# Nanobody substitutions against a bacterial Orn/Lys/Arg decarboxylase C-terminal domain-containing protein

Target: MGDLRTAFFLAYDDSQCEYLTAQETTEAIAGGRDVVSATFVTPYPPGFPVLVPGQVISRDVLAYMQALDTREIHGYRPDTGYRVFTEAALAEQMTDR

Starting nanobody: QVQLVETGGGLVQAGGSLRLSCAASGNISAIILMGWFRQAPGKQRELVAAITRTGSETYADSVKGRFTISRDNTKGSVYLQMNSLKPEDTAVYYCAALSRDENGLLLRYWGRGTQVTVSS

Folding the sequences together gives this model.
């Protein structure tokens, strides 16, 4: 089965995901962790996703999010942060299910 | 693009040990996770072990305590130490990698596999 479909199905499984605040995400990336988004993150404006499920969160995306003027961001809340795959879930994404 | 080459397979008696090696080449800095899968005749390919860039390890229940995965991030190499081998470990073992592309999306790469045969 395709890799993209597996990421979408794993994103619905809460046991395969955790939430990291923006600060926690910045710290994880600085510590060398590859942090992979488990959701679409879409600010309004412009209404285009800056993250999709299965996408590695870059420092550029974090900088963009920090600079946003809008509070209408689907798939993100400041108090809970980003929904991301756990490190163990990354191994499951290599599995054909 | 990443290429993966496995070595270290072979024939071994039950209770014995083998060490598999996988060398990655190409864009190894983009690799976020490496691991081993195996496929026995007539069965589906299954995860054996995986290791992230930070050293977080995952094992299939059937190999916990017997197999150890390790990684050399600078060489892009991953190793599987297989101890206390059983005939049911007989399979083709495949090295696998998850790598990010320029857009941050994940790509999966496979080696061509190495045969491990455990005789009773």
């Amino acid at each position: 089965m395709g890799d993209l479909r597996t990421a979408f199905f794993l994103a619905y499984d809460d046991s395969q995901c955790e939430y990291l605040t923006a600060q926690e995400t910045t710290e994880a990336i600085a510590g060398g962790r590859d942090v992979v988004s488990a959701t679409f993150v879409t600010p309004y404006p412009p209404g285009f996703p800056v993250l999709v499920p299965g996408q590695v969160i870059s420092r550029d995306v974090l900088a963009y999010m920090q600079a946003l003027d809008t509070r209408e961001i689907h798939g993100y809340r400041p108090d809970t942060g980003y929904r991301v795959f756990t490190e163990a879930a990354l191994a499951e994404q290599m599995t054909d299910r | 693009q990443v290429q993966l080459v496995e070595t270290g397979g072979g024939l071994v008696q039950a209770g014995g040990s083998l060490r598999l090696s996988c060398a990655a080449s190409g864009n190894i800095s983009a690799i976020i996770l490496m691991g081993w899968f195996r496929q026995a005749p007539g069965k589906q390919r299954e995860l054996v072990a995986a290791i992230t860039r930070t050293g977080s390890e995952t094992y299939a229940d059937s190999v916990k305590g017997r197999f150890t995965i390790s990684r050399d991030n600078t060489k892009g190499s991953v190793y599987l130490q297989m101890n206390s081998l059983k005939p049911e470990d007989t399979a083709v073992y495949y090295c696998a990698a998850l790598s990010r592309d320029e857009n941050g999306l994940l790509l999966r790469y496979w080696g061509r596999g190495t045969q491990v045969t455990v005789s009773s």

The site combines a helical stretch of the target, from Glu87 to Met94, with loops bearing Asp3, Asp34, Val56 and Asp96. The nanobody's CDR1, CDR2 and framework meet the helix, while CDR3 touches both helix and loops. Numbering is sequential along each chain, not Kabat or IMGT. Every structure and binding outcome here is computed, with nothing measured.

## L98P and R108I

Once L98P and R108I are introduced, predicted binding weakens sharply. In CDR3, Leu98 rested against target Leu90 and Met94, and Arg108 formed salt bridges with target Asp3 and Asp96. The mutant cannot be placed reliably, so either the lost charge or proline's backbone constraint could be responsible.

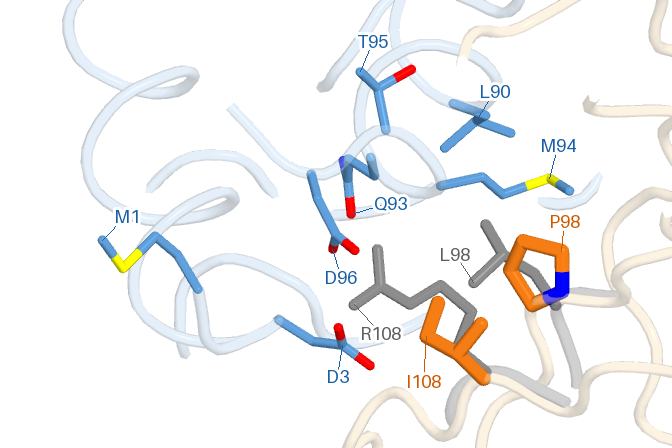
L98P and R108I laid onto the earlier pose near target Asp3, Met94 and Asp96, with old side chains gray, new ones orange and target residues blue. These views use one predicted model apiece and draw its polar contacts as dashes; the text counts only contacts that most of the models share.

## L33V, G104D and L105I

For L33V, G104D and L105I, the predicted change is negligible. Val33 in CDR1 keeps target Leu90 and Met94 but gives up Ala91. In CDR3, Asp104 retains the backbone hydrogen bond to target Val56 and adds packing there, while Ile105 still meets target Gln55. The starting design stays.

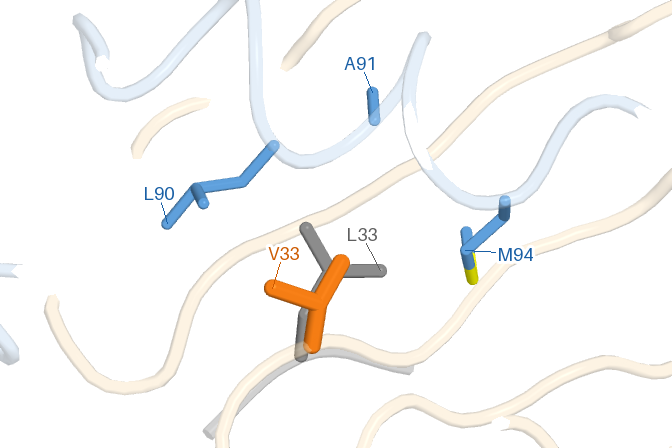
L33V beside target Leu90, Ala91 and Met94.

## L33H and R53S

The predicted effect of L33H and R53S is strongly negative, and no dependable pose emerges. Histidine is probably too polar for the helix's hydrophobic face, and serine cannot reproduce the salt bridge from CDR2's Arg53 to target Asp34.

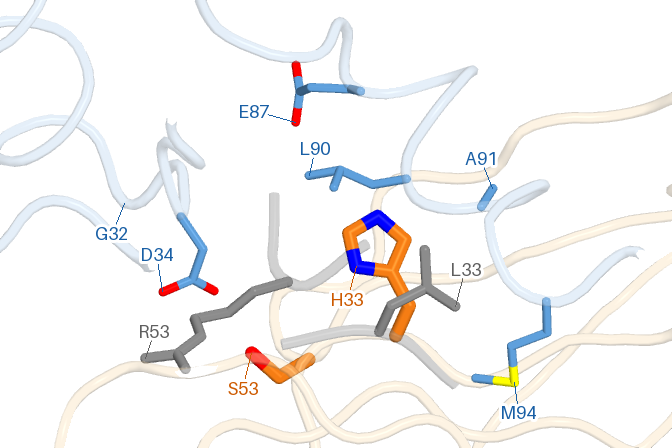
L33H and R53S near target Asp34, Leu90 and Met94.

## N103Y and L105S

With N103Y and L105S included, the binder is expected to underperform the best design so far. Position 103 only grazes target Gln55 either way. Ser105 loses leucine's packing against Gln55 and merely brushes target Gly54, making it the likelier cause.

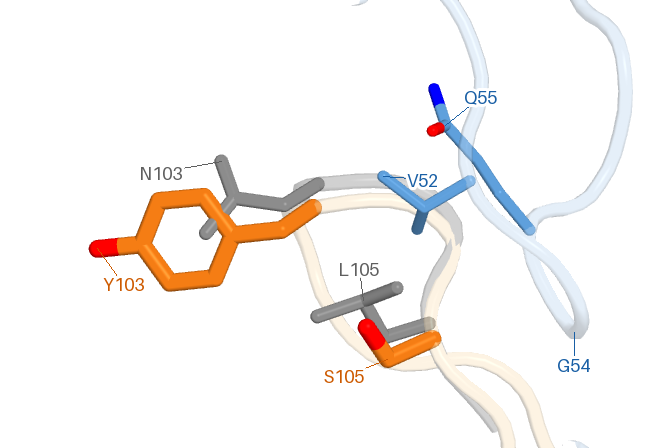
N103Y and L105S near target Gly54 and Gln55.

## G104N and L107Q

Bottom line on G104N and L107Q: improved predicted binding, and both carry forward. Asn104 keeps the backbone bond to target Val56 and adds packing. Gln107 reaches target Met1, where leucine had no steady partner. Asp104 added similar packing without a net gain, so that contact alone may not explain this.

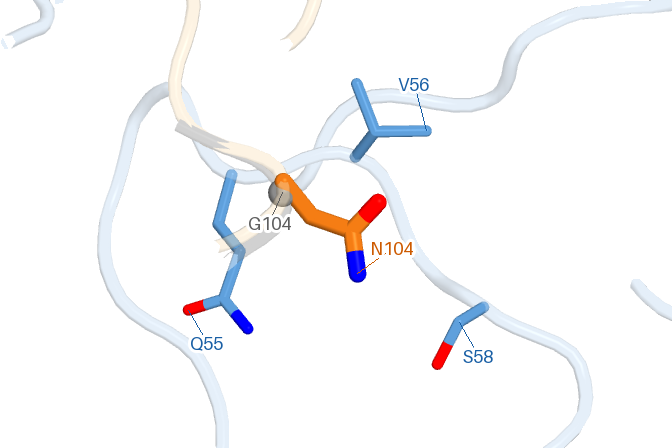
G104N beside target Gln55, Val56 and Ser58.

## I32V and S56T

Here's the takeaway for I32V and S56T: modelled binding improves, and both are kept. Val32 in CDR1 still contacts target Asp34. In CDR2, Thr56 sits against target Glu87, which serine only skimmed, plausibly thanks to its extra methyl. Binder Leu106 also gains target Val56.

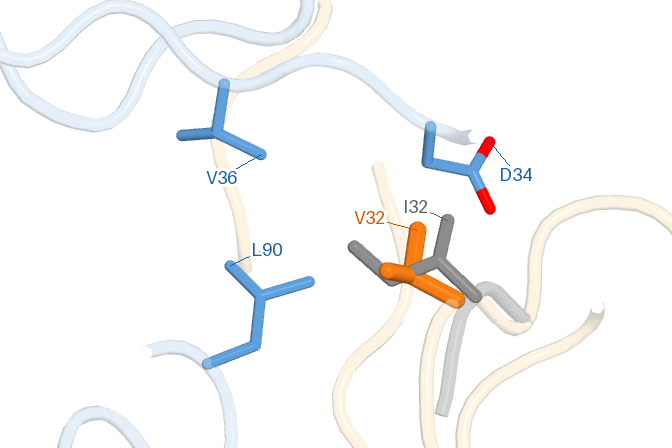
I32V near target Asp34, Val36 and Leu90.

## L33V and S99A

Once L33V and S99A are introduced, predicted binding is essentially unaltered, and neither is kept. Val33 again gives up target Ala91, and CDR3 position 99 has no steady partner either way. New helix contacts elsewhere may offset those lost with target Met1 and Gly32.

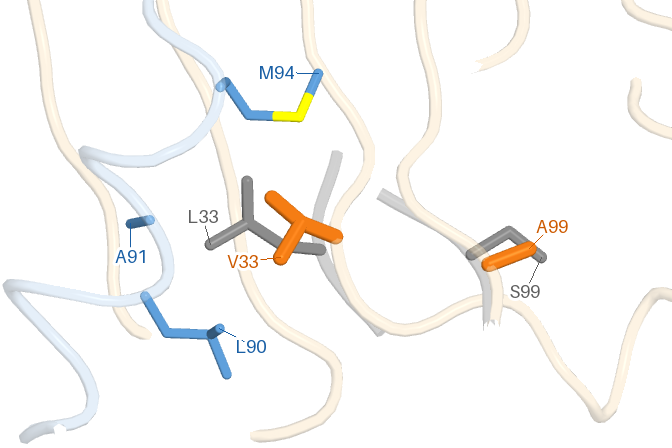
L33V against target Leu90, Ala91 and Met94.

## T52R and R108H

For T52R and R108H, the prediction is a large decrease, with no trustworthy pose. Thr52 in CDR2 hydrogen-bonded to target Glu87, and arginine may be too bulky there. Histidine, shorter and mostly neutral, is a poor stand-in for Arg108 between the target's aspartates.

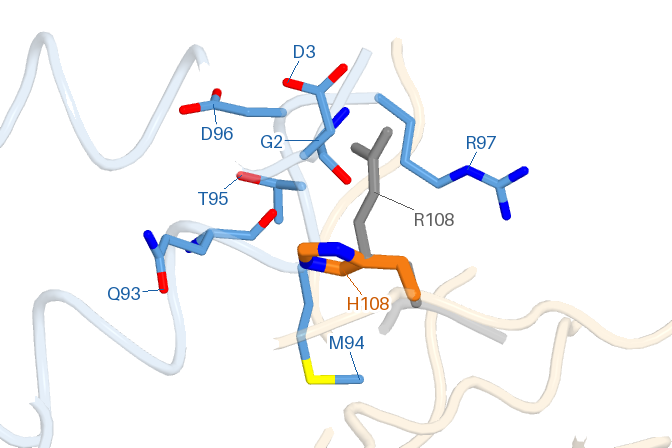
R108H near target Asp3, Met94 and Asp96.

## R53K and R108H

The computed effect of R53K and R108H is strongly negative. Lys53 preserves the salt bridge to target Asp34. His108, however, loses the bridges to target Asp3 and Asp96 and the packing against Met94, managing only a hydrogen bond to Gln93's backbone. That points toward position 108.

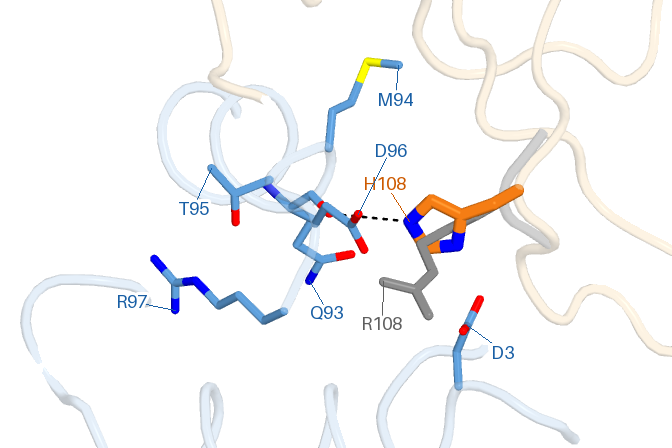
R108H beside target Asp3, Gln93 and Asp96.

## L98Y and L106G

With L98Y and L106G, the binder is predicted to trail the best design so far. Tyr98 only skims target Gln93 and Met94, where leucine fitted closely. Gly106 has no side chain to cover target Val36 and Val56. Binder Thr52 also loses its bond to target Glu87.

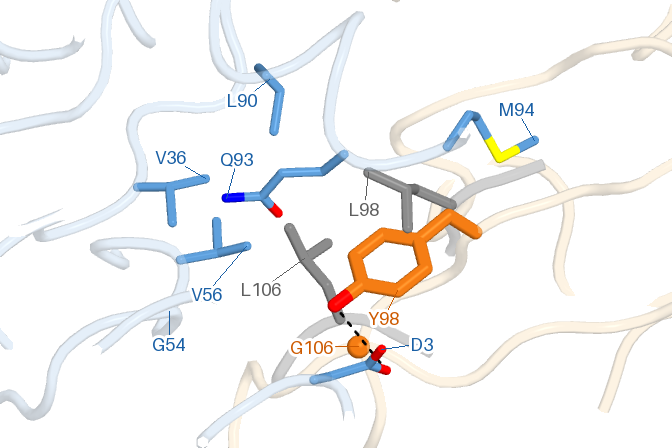
L98Y and L106G near target Val36, Val56, Gln93 and Met94.

## L33D and T52L

Bottom line on L33D and T52L: much poorer predicted binding. Asp33 brings charge to a hydrophobic surface and loses target Leu90 and Ala91. Leu52 picks those up but lacks a hydroxyl for target Glu87. Binder Arg108's bridge to target Asp3 disappears too.

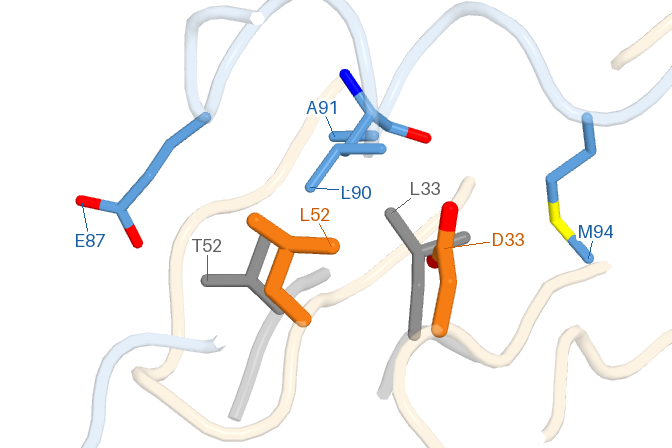
L33D and T52L near target Glu87, Leu90, Ala91 and Met94.

## N104D and L105V

The takeaway for N104D and L105V is that predicted binding holds steady, so neither is adopted. Asp104 loses packing against target Val56 but keeps the backbone bond, which needs no particular side chain. Val105 still meets target Gln55, suggesting a smaller aliphatic residue suffices.

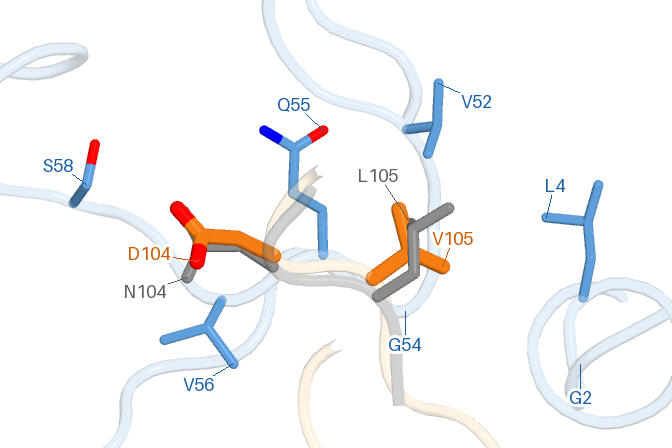
N104D and L105V near target Gly54, Gln55 and Val56.

## V32I and T58S

Once V32I and T58S are introduced, modelled binding weakens greatly. Ile32 keeps target Asp34 and adds Leu90, while Ser58 in CDR2 still touches target Ala91. These contacts don't explain the drop, although CDR3 loses contacts with target Met1, Val56 and Gln93.

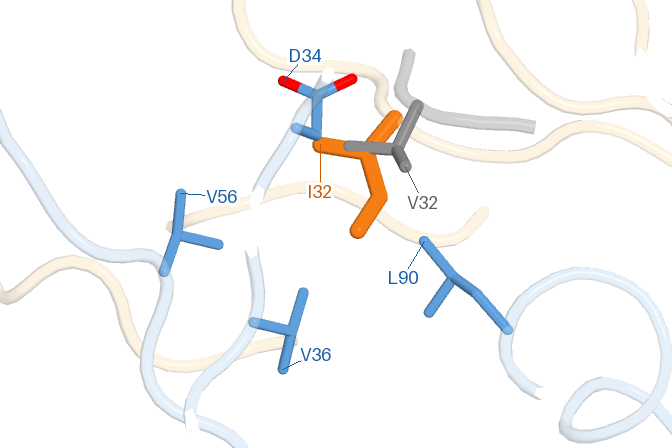
V32I near target Asp34, Val36 and Leu90.

## G35D, R53N and R108K

For G35D, R53N and R108K, the prediction is a steep decrease. Asp35 in CDR1, like the glycine, hardly reaches the helix. Asn53 reduces the salt bridge with target Asp34 to a hydrogen bond. Lys108 only grazes target Asp3, suggesting that charge alone cannot replace arginine's reach and broad hydrogen-bonding group.

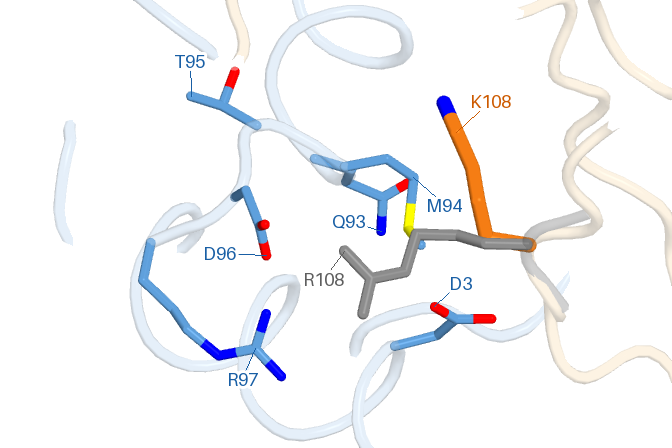
R108K near target Asp3, Met94 and Asp96.

## T54N and L106N

The predicted effect of T54N and L106N is strongly negative, and the pose is unresolved. Thr54 in CDR2 lay against target Gly32 and Arg33 and hydrogen-bonded to Glu87. Leu106 covered target Val36 and Val56, which probably suit a polar amide poorly.

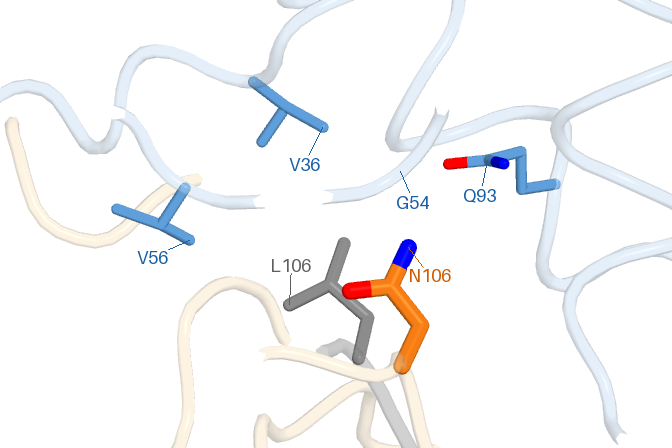
L106N near target Val36 and Val56.

## L33V, E57A and N103Y

With L33V, E57A and N103Y, the binder is expected to outbind the best design so far, and all three carry forward. Val33 gives up target Ala91, while binder Val32 gains target Leu90 and framework Leu47 gains target Met94 and Thr95. Tyr103 still only brushes target Gln55, and CDR2 position 57 has no steady contact before or after. Removing Glu57's charge might help near this acidic site, but no mutant isolates it.

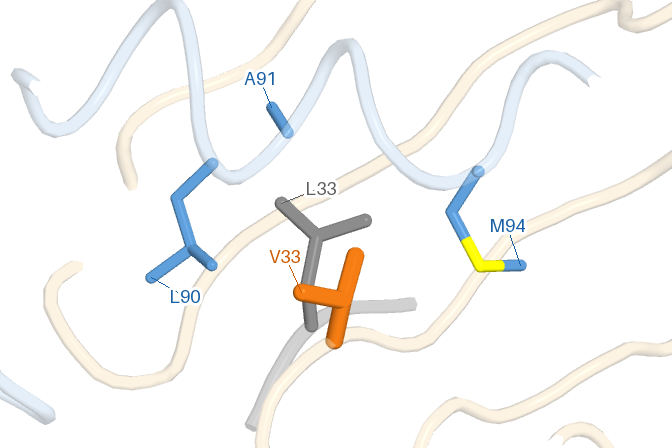
L33V alongside target Leu90, Ala91 and Met94.

## M34R and L106F

Bottom line on M34R and L106F: far poorer predicted binding. Arg34 in CDR1, like methionine, scarcely reaches target Met94. Phe106 keeps target Val56 and adds Leu90, while binder Thr54 loses packing against target Glu87. The contacts explain little, but position 34 usually faces the nanobody's core, where a charge could disturb the fold.

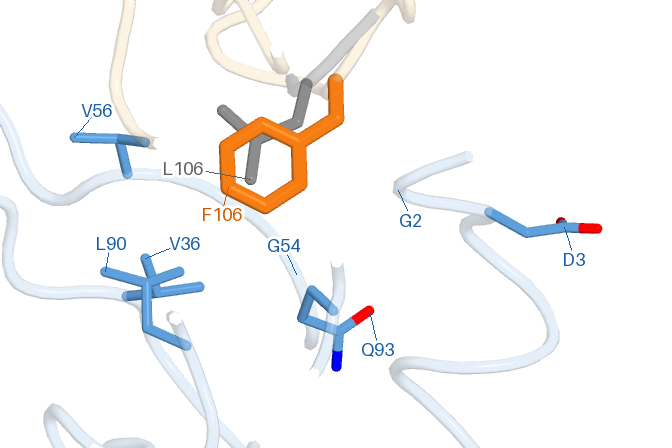
L106F near target Val36, Val56 and Leu90.

## What this target wants from a binder

The best design overall carries I32V, L33V, S56T, E57A, N103Y, G104N and L107Q, and its predicted binding is far better than the start's.

Final sequence: QVQLVETGGGLVQAGGSLRLSCAASGNISAIVVMGWFRQAPGKQRELVAAITRTGTATYADSVKGRFTISRDNTKGSVYLQMNSLKPEDTAVYYCAALSRDEYNLLQRYWGRGTQVTVSS

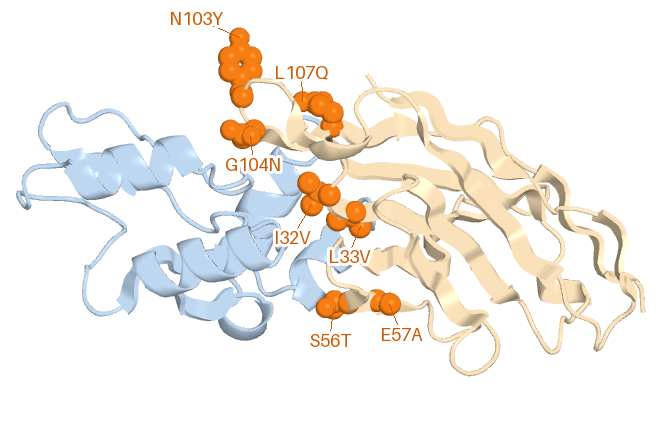
The final complex, with the target pale blue, the binder pale orange and side chains that differ from the start as orange spheres.

Because substitutions came in groups, individual preferences are inferences. The predictions favor modest hydrophobic side chains against target Leu90 and Met94: valine or leucine at binder position 33 and leucine at 98, supported by Val32, Phe37 and Leu47. Along CDR2, they favor threonines at 52, 54 and 56 around target Glu87, and at 58 beside target Ala91 and Glu92.

The target's aspartates appear to want a positive residue at 53 for Asp34, and specifically arginine at 108 for Asp3 and the backbone at the helix end. Near target Gln55 and Val56, the models favor a backbone hydrogen bond from 104, an aliphatic residue at 105 and leucine at 106, with Gln107 reaching target Met1.

The predictions argue against replacing Arg108, putting polar residues at 33, adding charge at 34, enlarging Thr52, or swapping out Leu98 or Leu106. Every mutant that did so is predicted to bind more weakly, even when it gained contacts.